Interviewer: The target is a multi-ubiquitin domain-containing protein from an uncultured archaeon: MENQNKDKDIKYTVNDKEQETDQKVMTPRAILEKAGIDPTLNYLVQIEGKKQISYKDSPDQNIEMHNNMKFISISTGPTPVS

The starting antibody Fv is: VH: QVQLQESGPGLVKPSETLSLTCTVSGGSITTKDYYWGWIRQPPGKGLEWIGSIDYSRSTNYNPSLKSRVTISVDTSKNQFSLKMNSMTAADTAVYYCARLDLLTFIGPGIRISFDIEYWGQGTLVTVSS VL: QSALTQPPSVSGAPGQRVAISCTGSSANIGGGNQVHWYQQLPRTAPKLLIYGLGLRASGVPDRFSGSQSGTSASLVITGLQPEDEADYFCQSLDSSTGAIVFGTGTKVTVL

Backbone model:
């Protein structure tokens, strides 16, 4: 009998949408993909209060995952509509 | 939570000095990474940043106003103040005090900006004889 | 006076989409400085709407969005509602002086 280790599920958000993972380490590319976001058209930014940490140049960097982490995605293509 | 309240005279004569005080409650004016600023708005017109002072008393002023503006802090009263010399009718405006929040972007290099989440209610200052 | 240019007014019917441009220069937006947006209802202090890389301030509905590219930024309001009738200001930083610069302001009218 195994009740898989729900206490190890790490809860975080991407674009204010709830996400979960059982992985203690993820890359920005993997975080985007798991959220259904195309990593060839977007890059990941981590939000820590008033800090915005860009992973645009490091999409395969290891991120140590913790509960309550917040991420957003930024498009690499479109220009603003004015 | 943080609240800001302007106080001072609503009427100033031409050539005289405006003196306004902002009282901060719900937080300390000495908190690291917060900047305390003054912004004004002539009636029916846009917003103009006057200047700011940080927790270490470093000041930065709008270059167009710098020669006649002084911003200071009184930590014992949790207040910061604006003095503006040589007032004219063109200085008639609503004056706001505000907390400027340091926002950092970390990528190739570090960039900063300031957003303004907390504003006082504003006080109208009229310059008239 | 302000260094960022906005249209003086835009209008739309309820439910429509409006966009507000904010045009700067290489000294501010074009230098990579982020753009923040404020809503000002009549006779009130401005309220932060959008900051940083398009983050919404607390309590701001997701029909408000911001973006920037080059020397310009844009605030978009979808599903326009009567309570959105207000003045809107963009704001950035001048790289050379550290000065905060505001846009000229845009009145949004809901028809």
């Amino acid at each position: 009998m195994e009740n898989q280790n729900k206490d190890k599920d790490i809860k975080y958000t991407v674009n204010d949408k709830e996400q979960e993972t059982d992985q203690k380490v993820m890359t920005p590319r993997a975080i985007l993909e798991k959220a259904g976001i195309d990593p060839t058209l977007n890059y990941l930014v981590q939000i820590e209060g008033k800090k915005q940490i860009s992973y645009k140049d490091s999409p395969d960097q290891n991120i140590e995952m913790h509960n309550n982490m917040k991420f957003i995605s930024i498009s690499t293509g479109p220009t603003p509509v004015s | 939570q943080v609240q800001l309240q302007e106080s001072g005279p609503g009427l100033v004569k031409p050539s005289e000095t405006l003196s306004l005080t902002c009282t901060v409650s719900g937080g300390s004016i000495t908190t690291k990474d917060y900047y305390w600023g003054w912004i004004r708005q002539p009636p029916g017109k846009g917003l103009e940043w006057i200047g700011s002072i940080d927790y270490s008393r470093s000041t930065n002023y709008n270059p167009s106003l710098k020669s006649r503006v002084t911003i200071s802090v009184d930590t014992s009263k949790n207040q910061f103040s604006l003095k503006m010399n040589s007032m004219t009718a063109a200085d008639t405006a609503v004056y706001y005090c505000a907390r400027l929040d340091l926002l950092t972007f970390i990528g190739p290099g570090i960039r900063i900006s300031f957003d303004i989440e907390y504003w006082g209610q504003g006080t109208l200052v009229t310059v008239s004889s | 006076q302000s260094a960022l240019t906005q249209p003086p007014s835009v209008s739309g019917a309820p439910g429509q989409r409006v966009a507000i441009s904010c045009t700067g220069s290489s000294a501010n937006i074009g230098g990579g400085n982020q753009v923040h947006w404020y809503q000002q209802l009549p006779r009130t202090a401005p309220k932060l709407l959008i900051y940083g890389l398009g983050l919404r301030a607390s309590g701001v509905p997701d029909r408000f969005s911001g973006s920037q590219s080059g020397t310009s930024a844009s605030l978009v309001i979808t599903g326009l509602q009567p309570e959105d009738e207000a003045d809107y200001f963009c704001q950035s930083l001048d790289s050379s002086t550290g000065a905060i610069v505001f846009g000229t302001g845009t009145k949004v009218t809901v028809l």

All structures and outcomes here are computed predictions, not assay measurements.

With each chain numbered sequentially, what happens with VH Leu103Glu/Ile106Asn plus VL Gln34Asn?

Designer: VH Leu103 rests against target Lys50 and Gln52. VH Ile106 touches target Ile53 and pairs its backbone with Gln52 and Ser54, while VL Gln34 hydrogen-bonds to that same Gln52. The mutant scores far below the starting design, our baseline. It has no reliable pose. Making two hydrophobic side chains polar may be costly, but no single swap can be blamed.

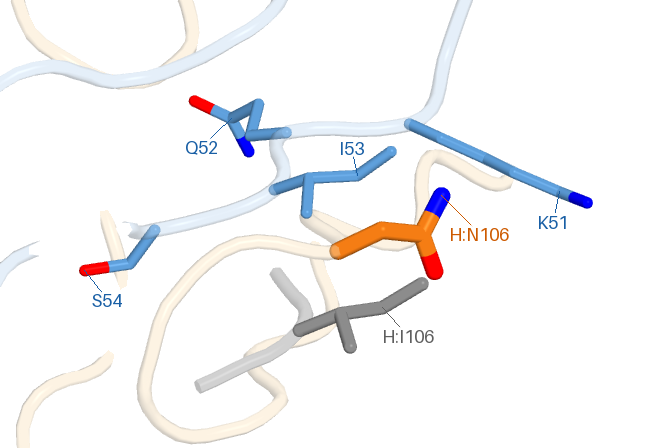
VH Ile106Asn overlaid on the baseline pose near target Lys51, Gln52, Ile53 and Ser54, with the old side chain gray, the new one orange and target residues blue. Here and below, any dashes link polar atoms that lie close in one sampled model; only those that persist from model to model count as bonds in the text.

Interviewer: What about VL Leu55Asn?

Designer: That leucine lies against target Ile47 and Ile72. The predicted effect is strongly negative, and the antibody can no longer be placed with confidence. Asparagine is similar in size, so its polar amide is probably a poor partner for two isoleucines.

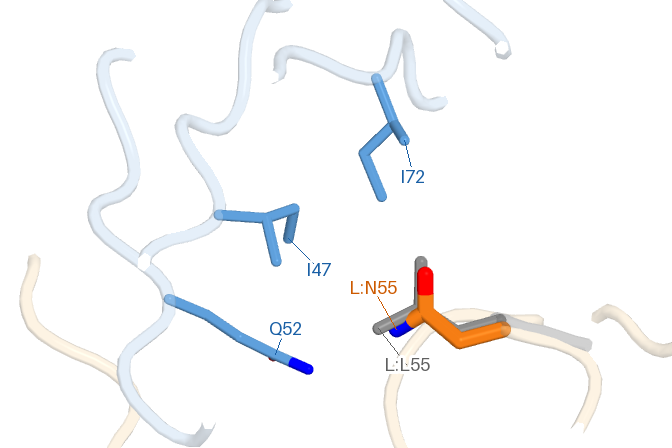
VL Leu55Asn beside target Ile47, Gln52 and Ile72.

Interviewer: And VH Leu102Trp?

Designer: VH Leu102 only grazes target Lys50. The mutant comes out far behind in the prediction, with no dependable binding arrangement. So faint a contact doesn't explain that, though the large ring might disturb the shape of its loop, CDR-H3.

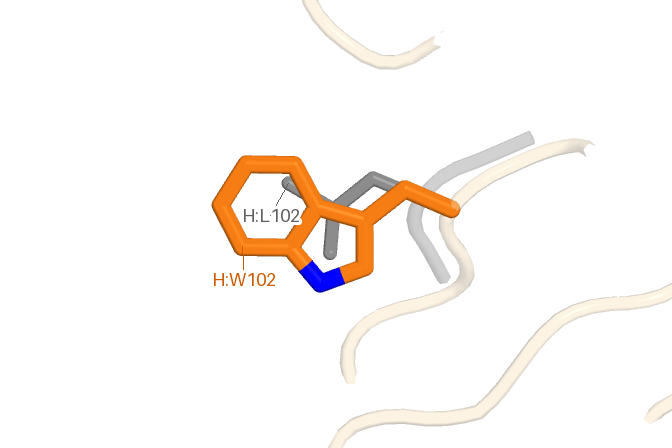
A close view of VH Leu102Trp.

Interviewer: How does VH Leu103Thr fare?

Designer: It replaces the leucine against target Lys50 and Gln52, and scores below the baseline. Threonine keeps both contacts, but VH Ile106 shifts from target Ile53 to Lys51, and VL Leu53 loses its packing and backbone hydrogen bond with target Gln52. A smaller, more polar side chain may support this cluster less well.

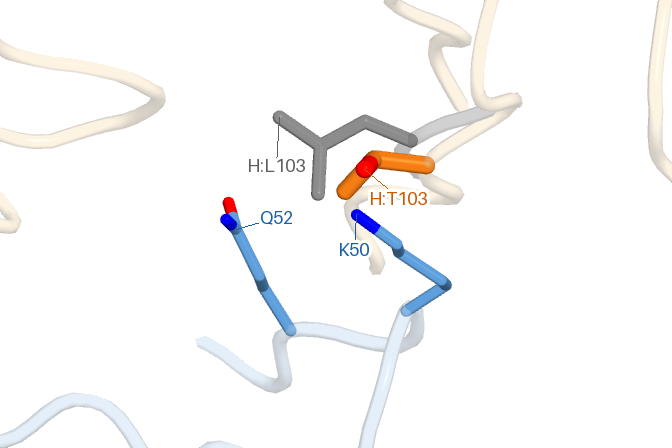
VH Leu103Thr with target Lys50 and Gln52.

Interviewer: What does VL Leu53Thr do?

Designer: This CDR-L2 leucine touches target Val45 and Gln52, and its backbone hydrogen-bonds to the latter. The predicted effect is negative and large. No convincing pose emerges, perhaps because threonine is too short and polar to cover that surface.

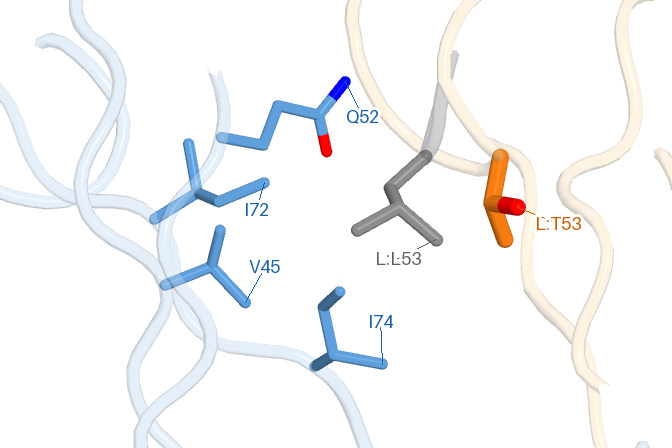
VL Leu53Thr near target Val45, Gln52, Ile72 and Ile74.

Interviewer: And VH Leu102Tyr?

Designer: Again, the leucine hardly reaches target Lys50. This mutant scores far below the baseline, and its placement is uncertain. Together with the tryptophan result, that suggests bulky aromatic rings fit poorly here, for reasons the target contacts don't reveal.

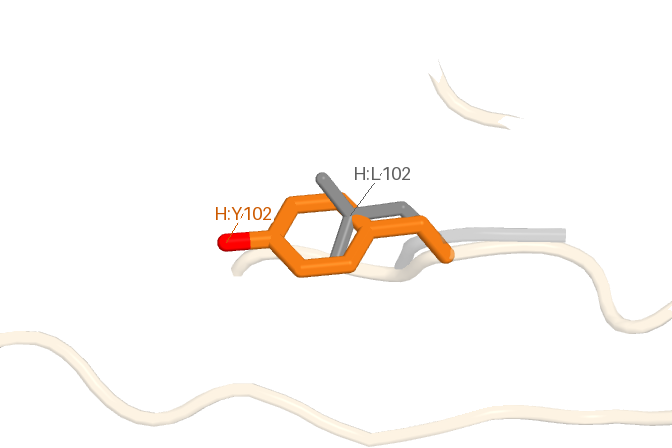
A close view of VH Leu102Tyr.

Interviewer: What about VH Leu102Ile with VL Gly52Val/Leu53Tyr?

Designer: VH Leu102 and VL Gly52 just brush target Lys50 and Gln52, respectively, while VL Leu53 sits against Val45 and Gln52. The combination comes out far behind in the prediction. VL Val52 now meets target Gln52, but VL Tyr53 leaves Val45 and Gln52 for Ile72 and Ile74. VH Ile102 stays peripheral, VH Phe105 takes over from Leu103 against target Gln52, and VH Ile106 loses target Ile53. Added bulk in CDR-L2 may unsettle the packing, though the swaps can't be separated.

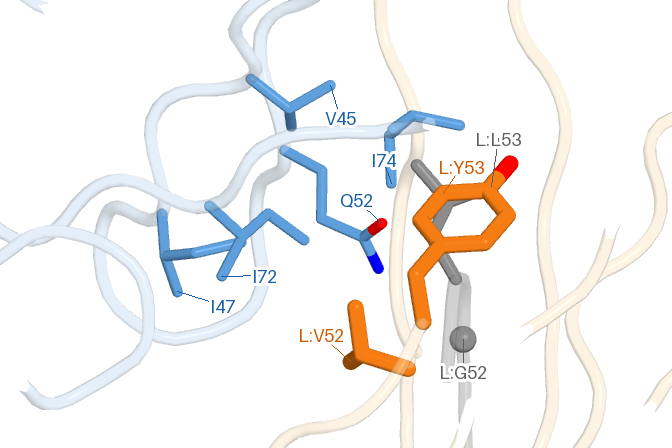
VL Gly52Val/Leu53Tyr among target Val45, Ile47, Gln52, Ile72 and Ile74.

Interviewer: And VL Leu53His by itself?

Designer: The same contacts with target Val45 and Gln52 are at stake, and the predicted effect is negative. Histidine touches only target Ile74. VH Phe105 picks up target Val45 and Gln52, and VH Ile106 reaches Lys51, but apparently these don't make up for leucine's fit.

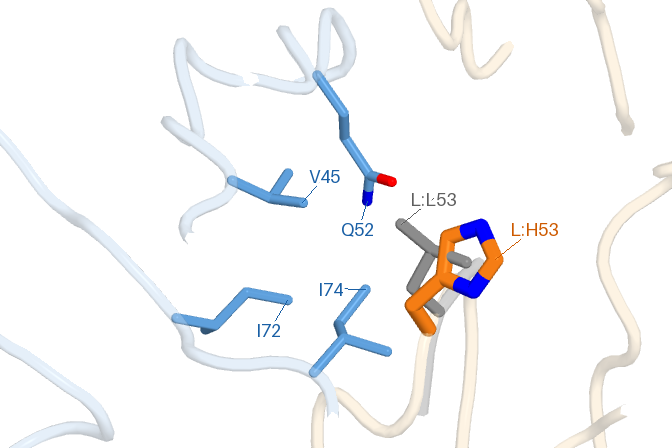
VL Leu53His with target Val45, Gln52, Ile72 and Ile74.

Interviewer: What comes of VH Thr104Tyr/Ile106Val/Gly107Pro?

Designer: VH Thr104 forms backbone hydrogen bonds with target Lys50 and Gln52, and VH Ile106 with Gln52 and Ser54, like an extra strand along a sheet. VH Gly107 skims target Ser54. The mutant scores far below the baseline and lacks a trustworthy pose. Proline restricts the backbone and could disrupt the pairing, but either other swap may contribute.

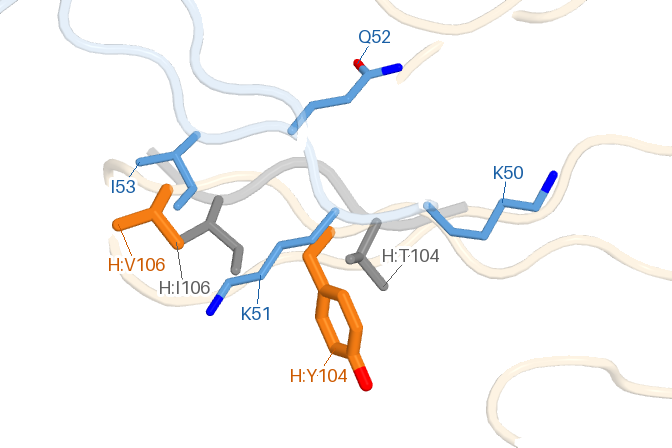
VH Thr104Tyr/Ile106Val alongside target Lys50, Lys51, Gln52 and Ile53.

Interviewer: How about VH Pro108Gly/Asp115Thr with VL Leu55Asp?

Designer: VH Pro108 scarcely meets target Asp57, VH Asp115 forms a salt bridge with target Lys50, and VL Leu55 covers target Ile47 and Ile72. The predicted effect is heavily negative, leaving no well-defined complex. Removing a salt bridge and putting a charge against hydrophobic residues are both plausible causes.

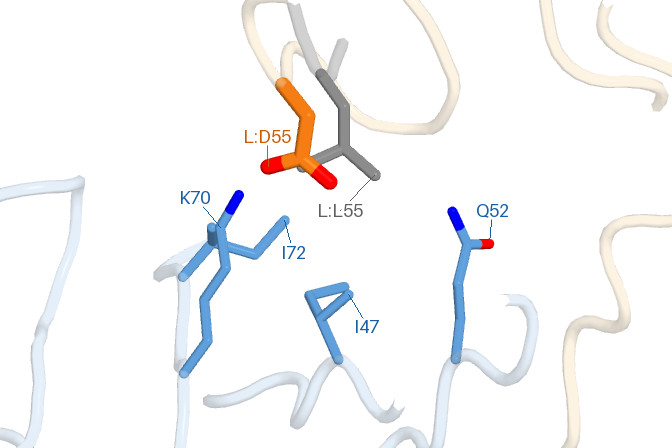
VL Leu55Asp near target Ile47, Gln52, Lys70 and Ile72.

Interviewer: And VH Leu103Ile?

Designer: The leucine there contacts target Lys50 and Gln52. This mutant comes out ahead in the prediction and becomes the baseline. Isoleucine keeps both contacts, VH Phe105 gains target Gln52, and VH Ile106 trades target Ile53 for Lys51. VL Leu53 gains target Ile72 and still lies against Gln52, although its backbone hydrogen bond goes. Threonine branches at the same carbon, so isoleucine's larger hydrophobic surface probably makes the difference.

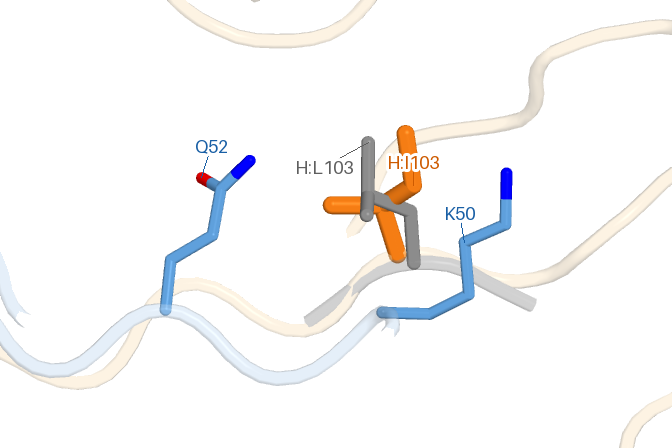
VH Leu103Ile with target Lys50 and Gln52.

Interviewer: On that baseline, what about VH Phe105Val/Gly107Phe with VL Arg56Asp?

Designer: VH Phe105 leans on target Gln52 and Ser54, VH Gly107 grazes Ser54, and VL Arg56 makes a salt bridge with target Asp16. The mutant scores far below the baseline. VH Val105 retains only Gln52, VH Phe107 adds little, and VL Asp56 has no stable target contact. VL Leu53 loses target Gln52, while VL Ser69 reaches Pro78 and Thr79. Reversing the charge opposite Asp16 and removing the ring at VH 105 could both matter.

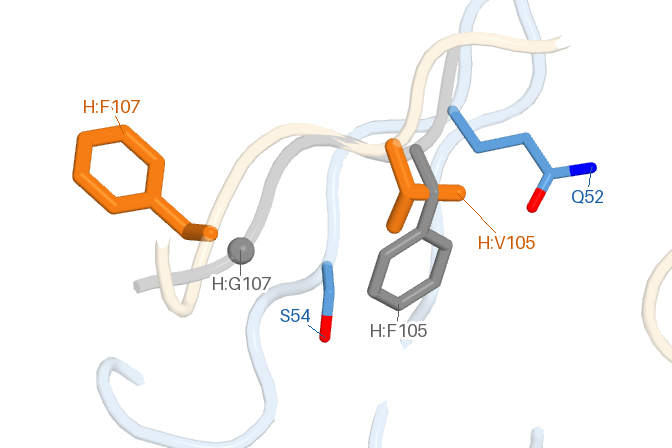
VH Phe105Val/Gly107Phe beside target Gln52 and Ser54.

Interviewer: What happens with VH Gly107Phe/Asp115Glu and VL Leu53Ile?

Designer: VH Gly107 sits at the fringe of target Ser54, VH Asp115 pairs with target Lys50, and VL Leu53 now spans target Val45, Gln52, Ile72 and Ile74. The mutant comes out far behind in the prediction, without a credible pose. Even conservative swaps change reach and branching, and the loop may need glycine's flexibility, but the cause isn't isolated.

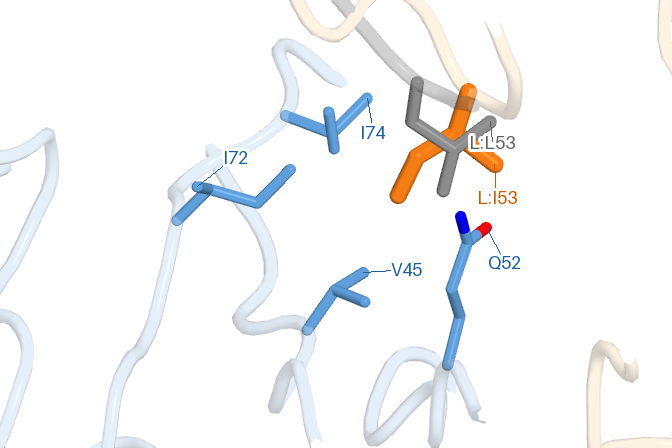
VL Leu53Ile near target Val45, Gln52, Ile72 and Ile74.

Interviewer: How does VH Leu102Lys/Phe105Tyr/Pro108Arg fare?

Designer: VH Leu102 and Pro108 make only glancing contact with target Lys50 and Asp57, respectively, and VH Phe105 rests on Gln52 and Ser54. The predicted effect is positive, so all three swaps join the baseline. VH Tyr105 gives up target Gln52 but stays against Ser54 and hydrogen-bonds to it. VH Arg108 forms a salt bridge with target Asp57, while VH Lys102 remains marginal. The new polar contacts are a likely explanation, though no swap can take the credit alone.

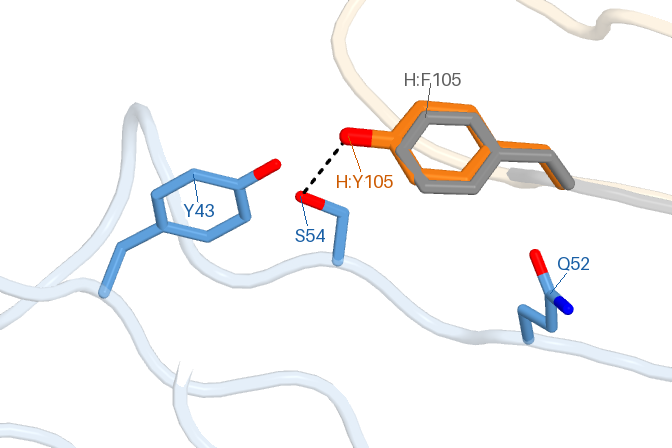
VH Phe105Tyr with target Tyr43, Gln52 and Ser54.

Interviewer: And VH Ile106Tyr/Arg108Lys with VL Tyr51Asn?

Designer: VH Ile106 touches target Lys51 and pairs with the backbone of Gln52 and Ser54. VH Arg108 bridges to target Asp57, and VL Tyr51, in the framework, brushes target Lys50. The mutant scores far below the baseline and can't be positioned reliably. Tyrosine might crowd the paired strands, or lysine reach Asp57 less well, and the framework swap could also contribute.

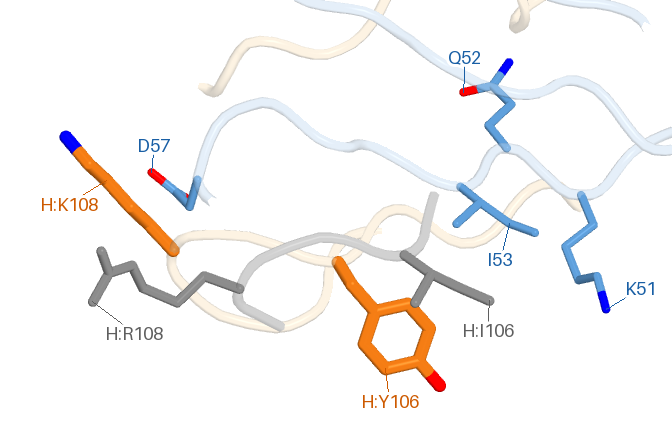
VH Ile106Tyr/Arg108Lys overlaid on the baseline pose near target Lys51, Gln52, Ile53 and Asp57.

Interviewer: Which design is best overall?

Designer: The one carrying VH Leu102Lys/Leu103Ile/Phe105Tyr/Pro108Arg, with VL unchanged. It scores far above the start, and its interface is predicted with confidence: VH: QVQLQESGPGLVKPSETLSLTCTVSGGSITTKDYYWGWIRQPPGKGLEWIGSIDYSRSTNYNPSLKSRVTISVDTSKNQFSLKMNSMTAADTAVYYCARLDKITYIGRGIRISFDIEYWGQGTLVTVSS VL: QSALTQPPSVSGAPGQRVAISCTGSSANIGGGNQVHWYQQLPRTAPKLLIYGLGLRASGVPDRFSGSQSGTSASLVITGLQPEDEADYFCQSLDSSTGAIVFGTGTKVTVL

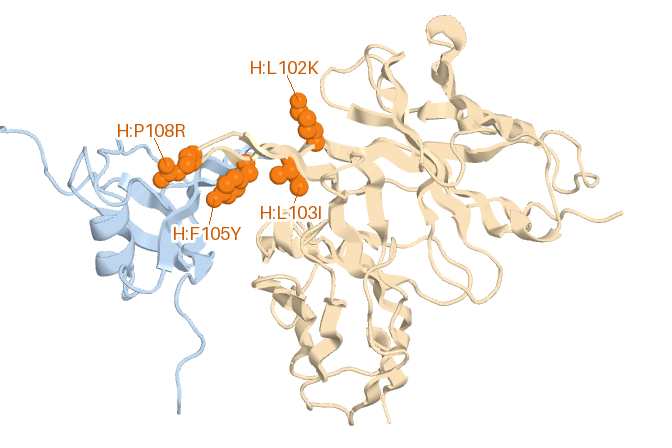
The whole final complex, with the target pale blue, the binder pale orange and side chains that differ from the start as orange spheres.

Interviewer: So what does this target want from a binder?

Designer: The predictions favor a CDR-H3 whose backbone, at VH Thr104 and Ile106, pairs with target Lys50, Gln52 and Ser54. Beside that pairing, they prefer isoleucine at VH 103 to leucine, and leucine to threonine. The best design also has hydrogen bonds from VH Tyr105 to target Ser54 and from VL Gln34 to target Gln52.

They favor leucines at VL 53 and 55 over the target's hydrophobic patch of Val45, Ile47, Ile72 and Ile74. Complementary charges complete the modelled interface: VH Asp101 and Asp115 for target Lys50, VH Arg108 for target Asp57, and VL Arg56 for target Asp16.

Single swaps argue against polar replacements for those two VL leucines and against large aromatics at VH 102. Less certainly, because the evidence comes from combined swaps, the predictions also disfavor replacing VH Ile106 or Gly107, or disturbing the salt bridges.